Q: What is the target, and where is its binding site?

A: It is a Fido domain-containing protein from Bacillota, possibly just one domain of it. The site spans helices and loops near the C-terminal end and is rich in acidic residues.

Q: Here is the target sequence: MIRVLNIENIILFHEKIIKETGGSKGVRDIRLIESALNRPFMTYDGRDLYSSNIEKIAVIMHSLISNHGFVDGNKRIGIAVMLILLKMNKLMITYTQDELIDLGLKTAEGTIDEKDIINWIKEHIRE

And here is the starting binder, an antibody Fv: VH: QVQLVQSGAEVKKPGSSVKVSCKASGGTFSSQITNWVRQAPGQGLEWMGGIKPGYDLINYAQKFQGRVTITADKSTSTAYMELSSLRSEDTAVYYCARRLRYEGGSPYALDVWGQGTTVTVSS VL: QSVLTQPPSASGTPGQRVTISCSGSSSFSSSDTINWYQQLPGTAPKLLIYDNNKRPSGVPDRFSGSKSGTSASLAISGLQSEDEADYYCAARDWSLRAIVFGGGIKLTVL

Computed backbone of the complex, before any changes:
């Protein structure tokens, strides 16, 4: 069973990120954040739409960035939550800082999708 | 010490297929990407594809899509590259390569290379 | 289509510092990382520089890498006759899920 973050912890992490790195505080629409956290658990005809932990984490990261539920820092919180969830689920990854920045930028621009993020995670798992 | 040992040289007719093996020793196999890179005589390096066996992750260069098949056998720590419908321009040295171990950074830095397998396609 | 462009050749004399260039097409960004390979005649390529500027164990510190924007450079100080080889830059192309190699540059030591 995947280990997840609750919405309260995500909002707290976002506040810390904004405080440390700059930008505007606040939640623009909490329902968009809730939607991002619920999306990996969607079912169709009683079957999970996203079956693996890697798929679920990729969908959360993509939705946090793309739904734009925070006033600012949506890219930063999406990346941070992805890294935290990978660690919580014992998926150890390696990367350069430049690769991580690029992943976030391309996700925010819409030039990569959930499948690309899934592949990125799989390529970067060391174990 | 991690080593990649490849199968021996092959001479093939146009239209046939070749399957090159790459056996890894002294390290992890399933959690590493094994890449295939070829080099035609007097030419540069050309990536063909790669496989990460533990995650069923396979990528092919667009140029070879439909002609190349990359597989792995975890029980023998061996990767395979099969190229079909061979032409004279497929005459090349075929290398397997991978990252030795992770100490930070990108998984695409290829620091372990096999010795190369010469494939000659002659009419 | 992602392309890494290298001049076809370069030369230098022993003891000299030489710089070998690699230019990425517009589909690369400043956040894409560059690896460098040395290929001595008749041998497999050898990783020389990874992640723009890091040296694997066993590579002398007279080899150094740098990157500015989509352009990368390999510098060789104290040039030696054994440095005569082909040099390739390489990068990951995310849109094609591929590794792209530059065309290679033949370094001659005079």
């Amino acid at each position: 069973m995947i280990r997840v973050l609750n919405i309260e912890n995500i909002i707290l992490f976002h506040e810390k990120i904004i405080k440390e790195t700059g930008g505007s505080k606040g939640v623009r629409d909490i329902r968009l954040i809730e939607s991002a956290l619920n999306r990996p658990f969607m079912t169709y005809d009683g079957r999970d739409l996203y079956s693996s932990n890697i798929e679920k984490i990729a969908v959360i990261m993509h939705s946090l960035i793309s739904n734009h539920g925070f006033v600012d820092g949506n890219k930063r919180i999406g990346i941070a939550v992805m890294l935290i969830l990978l660690k919580m689920n014992k998926l150890m990854i390696t990367y350069t800082q430049d690769e991580l920045i690029d992943l976030g930028l391309k996700t925010a621009e819409g030039t990569i999708d959930e499948k690309d993020i899934i592949n990125w995670i799989k390529e970067h798992i060391r174990e | 010490q991690v080593q990649l040992v490849q199968s021996g040289a092959e001479v093939k007719k146009p239209g046939s297929s070749v399957k090159v093996s790459c056996k890894a020793s002294g390290g992890t196999f399933s959690s590493q990407i094994t890449n295939w890179v070829r080099q035609a005589p007097g030419q540069g390096l050309e990536w063909m594809g790669g496989i990460k066996p533990g995650y069923d992750l396979i990528n092919y260069a667009q140029k070879f899509q439909g002609r190349v098949t990359i597989t792995a056998d975890k029980s023998t720590s061996t990767a395979y590259m099969e190229l079909s419908s061979l032409r004279s321009e497929d005459t090349a040295v075929y290398y397997c390569a991978r990252r030795l171990r992770y100490e930070g950074g990108s998984p695409y830095a290829l620091d372990v290379w096999g010795q190369g397998t010469t494939v000659t396609v002659s009419s | 289509q992602s392309v890494l462009t290298q001049p076809p050749s370069a030369s230098g004399t022993p003891g000299q510092r030489v710089t070998i260039s690699c230019s990425g097409s517009s589909s690369f960004s400043s956040s894409d990382t560059i690896n460098w390979y040395q290929q001595l005649p008749g041998t497999a390529p050898k990783l020389l520089i990874y992640d723009n500027n890091k040296r694997p164990s066993g590579v002398p510190d007279r080899f150094s890498g740098s990157k500015s924007g989509t352009s990368a450079s390999l510098a060789i100080s104290g040039l030696q006759s054994e440095d005569e080889a082909d040099y390739y830059c390489a990068a990951r192309d995310w849109s094609l899920r591929a590794i792209v190699f530059g065309g290679g540059i033949k370094l001659t030591v005079l």

How should I read your answers?

A: The structures and outcomes are computed predictions, plausible but unconfirmed by measurement. H: and L: mark the binder's heavy and light chains, and target residues have no prefix. Numbering is sequential along each chain. Each variant is made from, and compared with, the best design so far.

Q: Does H:L57R make this a better binder?

A: No, it is predicted to be far worse. The leucine in CDR-H2 rests against N119, K122 and E123. The arginine variant cannot be placed reliably, so its contacts are unknown, but a long, charged side chain may fit poorly here.

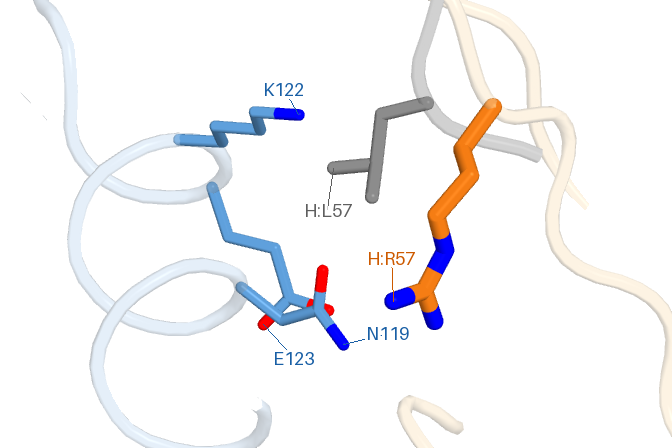
H:L57R is shown with N119, K122 and E123, with the old side chain gray, the new one orange and target residues blue. Here and below, any dashes link polar atoms that lie close in one sampled model; the discussion ignores those that don't recur across predictions.

Q: Does L:S30R make it stickier to the target?

A: No, about equally sticky in the model. The serine only grazes D98, whereas arginine forms a salt bridge with it and touches I101. Lost contacts, from H:Y108 to H124 and L:D51 to T96, may offset that gain. The mutation is not kept.

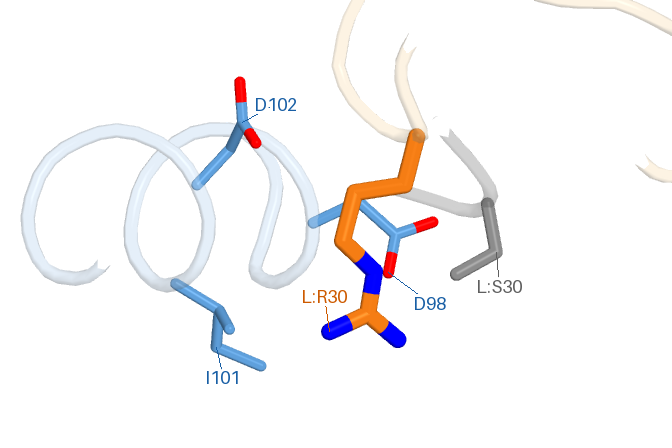
L:S30R is shown with target residues D98, I101 and D102.

Q: What happens to affinity with H:Y55W and H:Y108D?

A: Predicted affinity falls. Tryptophan keeps contact with I54 and I125 and reaches L91 and K122, but gives up E127. Aspartate loses H:Y108's hold on E123 and H124, and E123 may repel it. Neither mutation can be blamed alone.

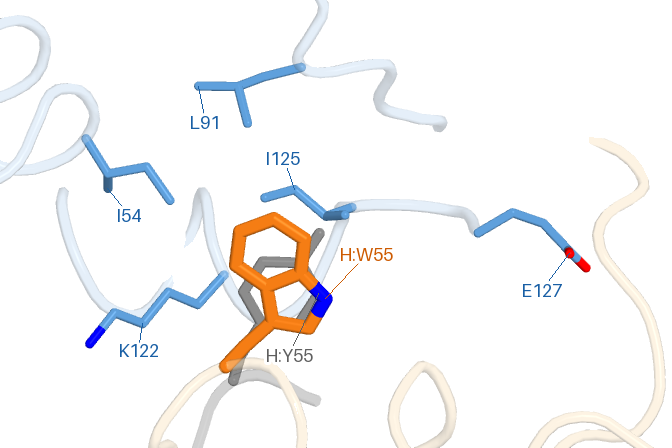
H:Y55W is shown with target residues I54, L91, K122, I125 and E127.

Q: Should I be worried or hopeful about H:L57T?

A: Worried, as binding is predicted to worsen. Threonine hardly reaches N119, K122 and E123, and H:Y102 also loses contact with T94 and R126. Together with the arginine result, this suggests that leucine's size and nonpolar shape suit the spot.

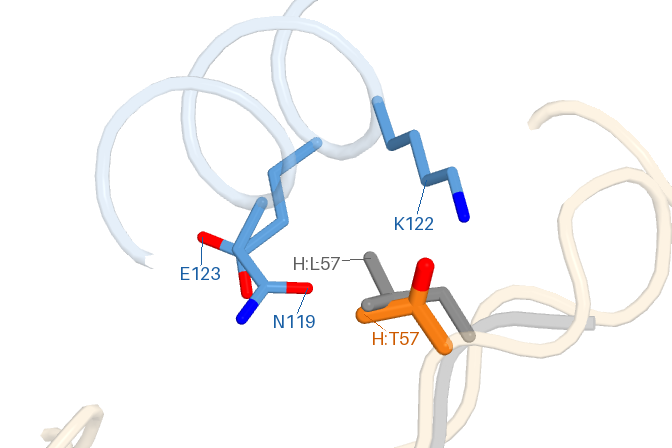
H:L57T is shown with target residues N119, K122 and E123.

Q: Tell me plainly whether H:Y108R helps or harms binding.

A: It harms predicted binding. This CDR-H3 tyrosine hydrogen-bonds to E123 and lies against E123 and H124. Arginine offers a salt bridge to E123 instead, while H:N59 loses its hydrogen bond there. Opposite charge apparently cannot replace the ring's fit.

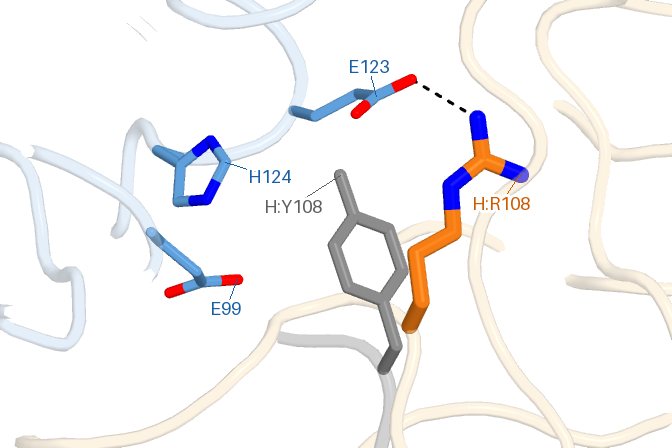
H:Y108R is shown with target residues E99, E123 and H124.

Q: Do H:Y55W and L:S29N make a better binder?

A: No, it is predicted to be much the same. Tryptophan trades E127 for L91, and asparagine, like the serine before it, only brushes D102. The starting design remains the best so far.

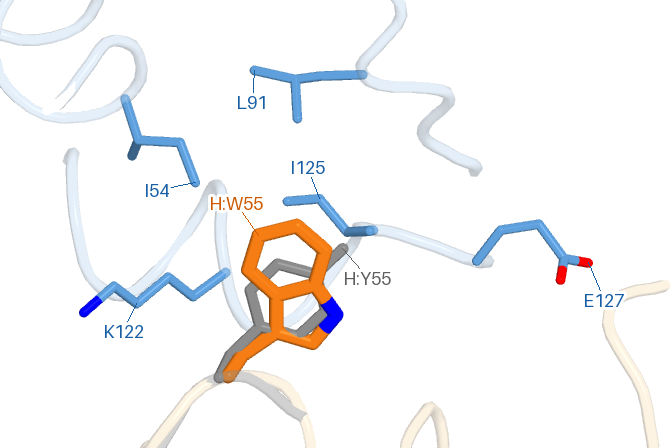
H:Y55W is shown with target residues I54, L91, K122, I125 and E127.

Q: Do H:Y55K and H:Y108G make it stickier?

A: No, it is expected to be far less sticky. No dependable bound structure emerges. Removing both rings plausibly costs the packing around I54 and I125 as well as that around E123 and H124.

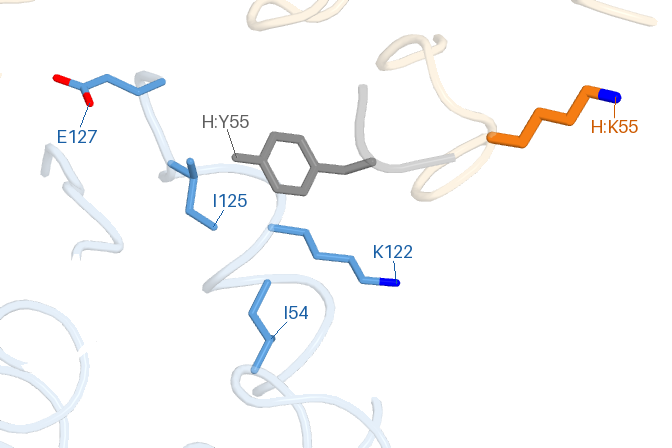
H:Y55K is overlaid on the earlier design's pose, with target residues I54, K122, I125 and E127.

Q: What happens to affinity with L:S31N?

A: Predicted affinity rises, making this the best design so far. The CDR-L1 serine touches D98 and hydrogen-bonds to D102, while asparagine settles against I101 and D102. Elsewhere, H:P107 gains contact with E123 and L:W94 leaves H124. A longer, neutral polar side chain may suit this acidic helix better.

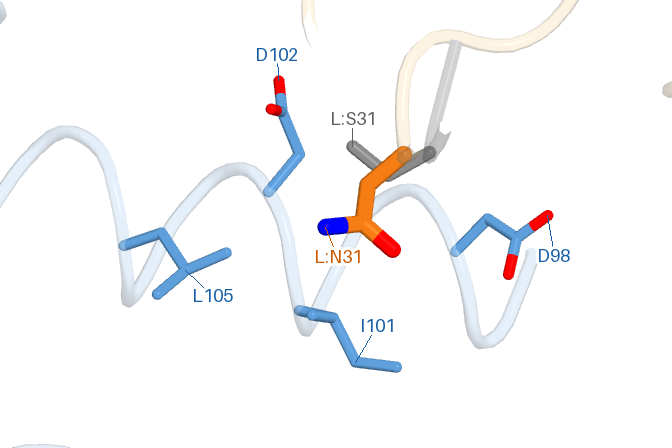
L:S31N is shown with target residues D98, I101, D102 and L105.

Q: With L:S31N carried forward, should I welcome or worry about H:Y55Q and L:T33R?

A: Worry, since modelled binding weakens. Glutamine keeps K122 and I125 and hydrogen-bonds to E127, but loses I54. Arginine only skims D98, forming no salt bridge. Hydrogen bonds from H:N59 to E123 and from H:G105's backbone to T94 and Y95 also disappear.

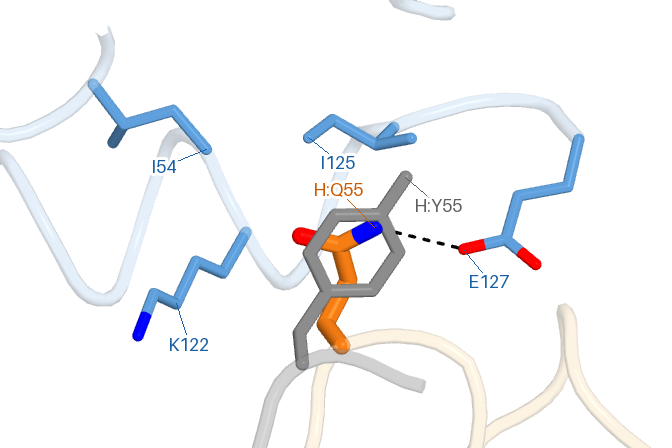
H:Y55Q is shown with target residues I54, K122, I125 and E127.

Q: Plainly, do H:S31N and L:T33I help or harm?

A: They harm computed binding. Asparagine in CDR-H1 touches E127 as serine does, and isoleucine firms up a faint contact with D98. H:G105 loses its backbone hydrogen bond with Y95, but the contacts at the mutated positions do not explain the decline.

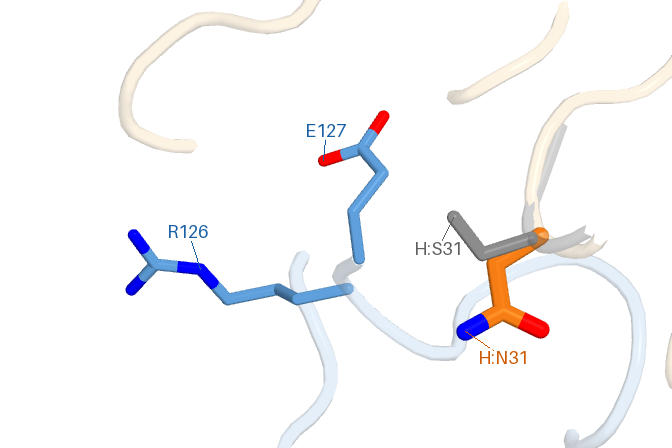
H:S31N is shown with target residues R126 and E127.

Q: Do H:S106F and L:W94Y make a better binder?

A: No, a worse one is predicted. Phenylalanine touches E99 but cannot keep serine's hydrogen bond. Tyrosine in CDR-L3 retains W120, leaves K106 and hydrogen-bonds to E99 and H124. Meanwhile, H:G105 loses its bonds to T94 and Y95, and H:Y108 leaves H124, which may outweigh the gains.

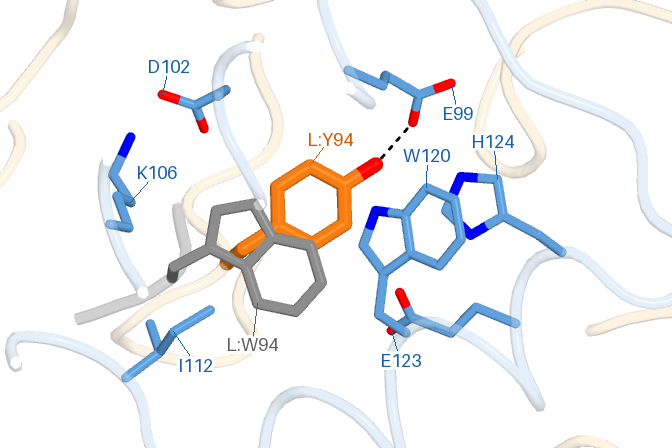
L:W94Y is shown with target residues including E99, K106, W120 and H124.

Q: Do H:Y102M and H:E103D make it stickier?

A: No, less sticky in the model. Methionine exchanges a marginal contact with T94 for one with R126, and the shorter aspartate loses glutamate's light touch on R126. These small changes explain little, although H:G105's backbone bond with Y95 goes too.

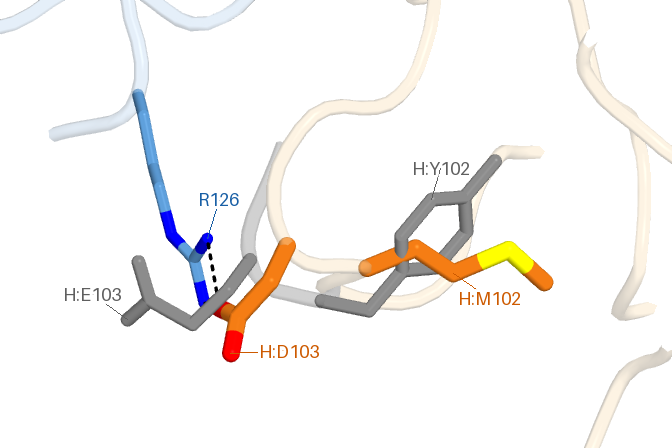
H:Y102M and H:E103D are shown with target residue R126.

Q: What happens to affinity with H:I33R and L:W94Y?

A: Predicted affinity falls sharply. The isoleucine sits against E123, and the tryptophan against K106 and W120. The variant's placement is too uncertain to show new contacts. Arginine might crowd the residues around E123, but its effect is not isolated.

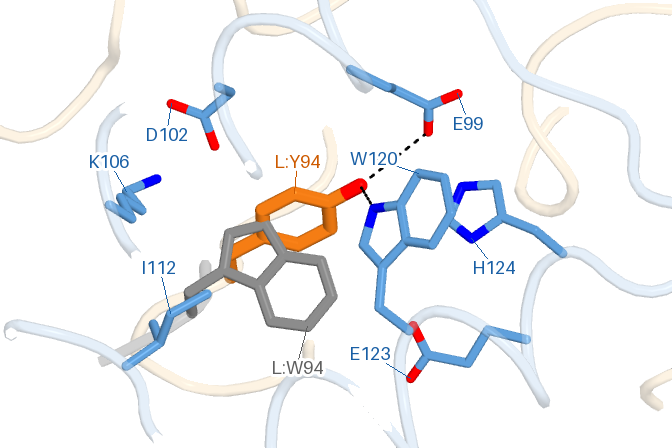
L:W94Y is shown with target residues including K106, W120, E123 and H124.

Q: Is H:Y55N cause for concern or for hope?

A: Concern, because binding is expected to worsen. Asparagine touches K122 and hydrogen-bonds to its backbone, but loses I54 and I125. H:N59 and H:G105 lose their hydrogen bonds as well. A small polar group seems unable to cover the nonpolar surface that a ring does.

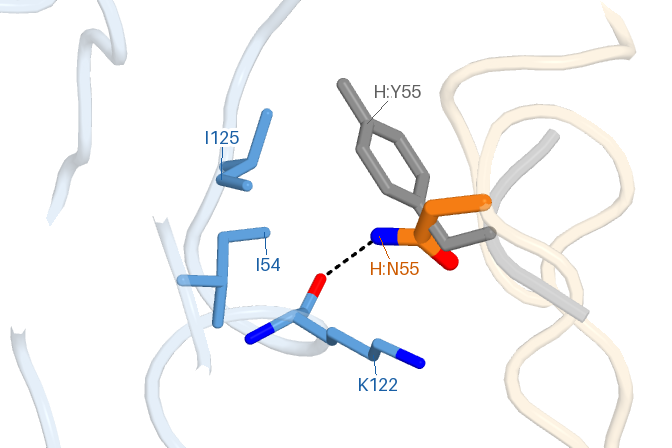
H:Y55N is shown with target residues I54, K122 and I125.

Q: Tell me plainly whether H:L57H and L:R92N help or harm.

A: They greatly harm predicted binding, and no trustworthy complex results. The pair removes both the leucine lying against N119, K122 and E123 and the arginine that forms a salt bridge with E123. Either loss could matter.

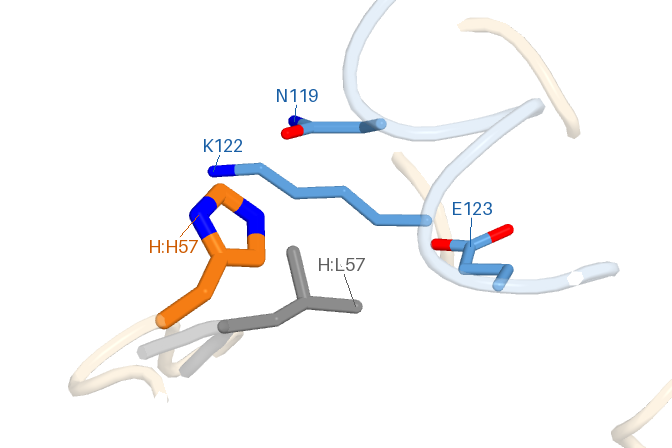
H:L57H is overlaid on the earlier design's pose, with target residues N119, K122 and E123.

Q: Do L:D32T and L:T33I make a better binder?

A: Yes, a far better one is predicted, and it becomes the best design so far. The aspartate forms a salt bridge with K106 but sits near the negatively charged D102. Threonine gives up that bridge and merely grazes D102, probably relieving repulsion. Isoleucine turns faint contacts with T96 and D98 into real packing. L:N31 also gains a hydrogen bond to D98, and L:W94 shifts from K106 to D116.

Since L:T33I fares worse when paired with H:S31N, removing the charge may be important, but neither mutation appears alone.

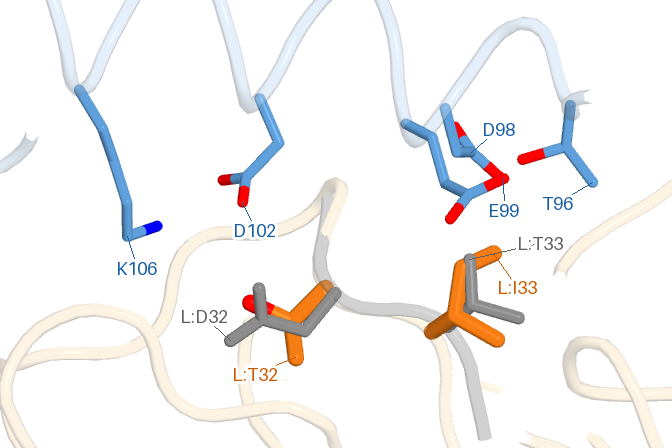
L:D32T and L:T33I are shown with target residues T96, D98, E99, D102 and K106.

Q: With those carried forward, does L:W94L make it stickier?

A: No, it is modelled as about equally sticky, so tryptophan stays. Tryptophan touches I112, D116 and W120, while leucine touches L103 and I112. One hydrophobic fit seems to substitute for another. H:G105 loses its bond with Y95, but H:N59 gains one with N119.

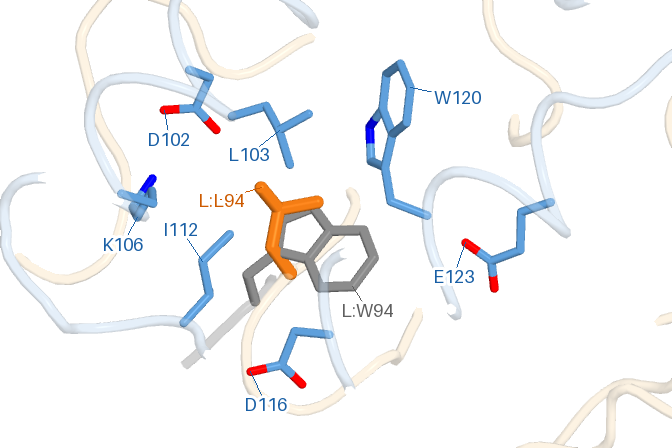
L:W94L is shown with target residues including L103, I112, D116 and W120.

Q: Which design is best overall?

A: The one carrying L:S31N, L:D32T and L:T33I. It is predicted to bind far better than the start, with a confidently modelled interface. Its sequence is: VH: QVQLVQSGAEVKKPGSSVKVSCKASGGTFSSQITNWVRQAPGQGLEWMGGIKPGYDLINYAQKFQGRVTITADKSTSTAYMELSSLRSEDTAVYYCARRLRYEGGSPYALDVWGQGTTVTVSS VL: QSVLTQPPSASGTPGQRVTISCSGSSSFSSNTIINWYQQLPGTAPKLLIYDNNKRPSGVPDRFSGSKSGTSASLAISGLQSEDEADYYCAARDWSLRAIVFGGGIKLTVL

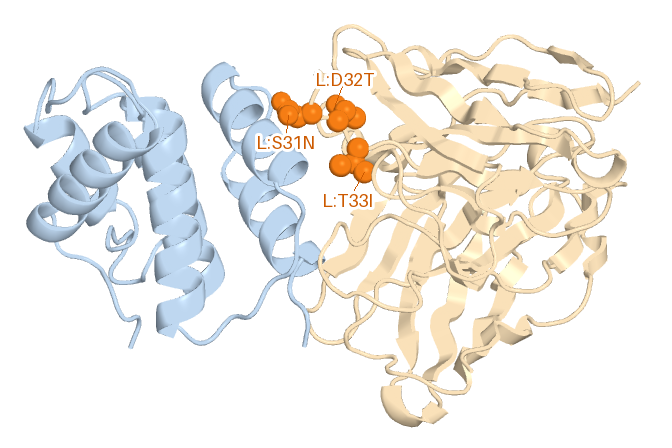
The final complex is shown with the target pale blue, the binder pale orange and the side chains that differ from the start as orange spheres.

Q: What does this target want from a binder?

A: The predictions favor a close fit around E123, with packing from H:I33, H:L57, H:P107 and H:Y108, hydrogen bonds from H:N59 and H:Y108, and a salt bridge from L:R92. Single mutations support keeping leucine at H:57, tyrosine at H:108 and an aromatic ring at H:55, near I125. Evidence for the others rests on contacts or paired mutations.

Along T96 to D102, they favor neutral CDR-L1 side chains: asparagine at L:31, threonine at L:32 and nonpolar isoleucine at L:33. L:94 accepts either tryptophan or leucine. In CDR-H3, H:S106's hydroxyl bonds to E99 and H:G105's backbone to T94 and Y95, though losing the Y95 bond is not always costly.

The predictions argue against acidic side chains beside D102 or E123, and against shrinking H:Y55 or H:L57 to small polar residues. They also discourage adding positive charge simply because the site is acidic, since no variant introducing arginine or lysine improves predicted binding.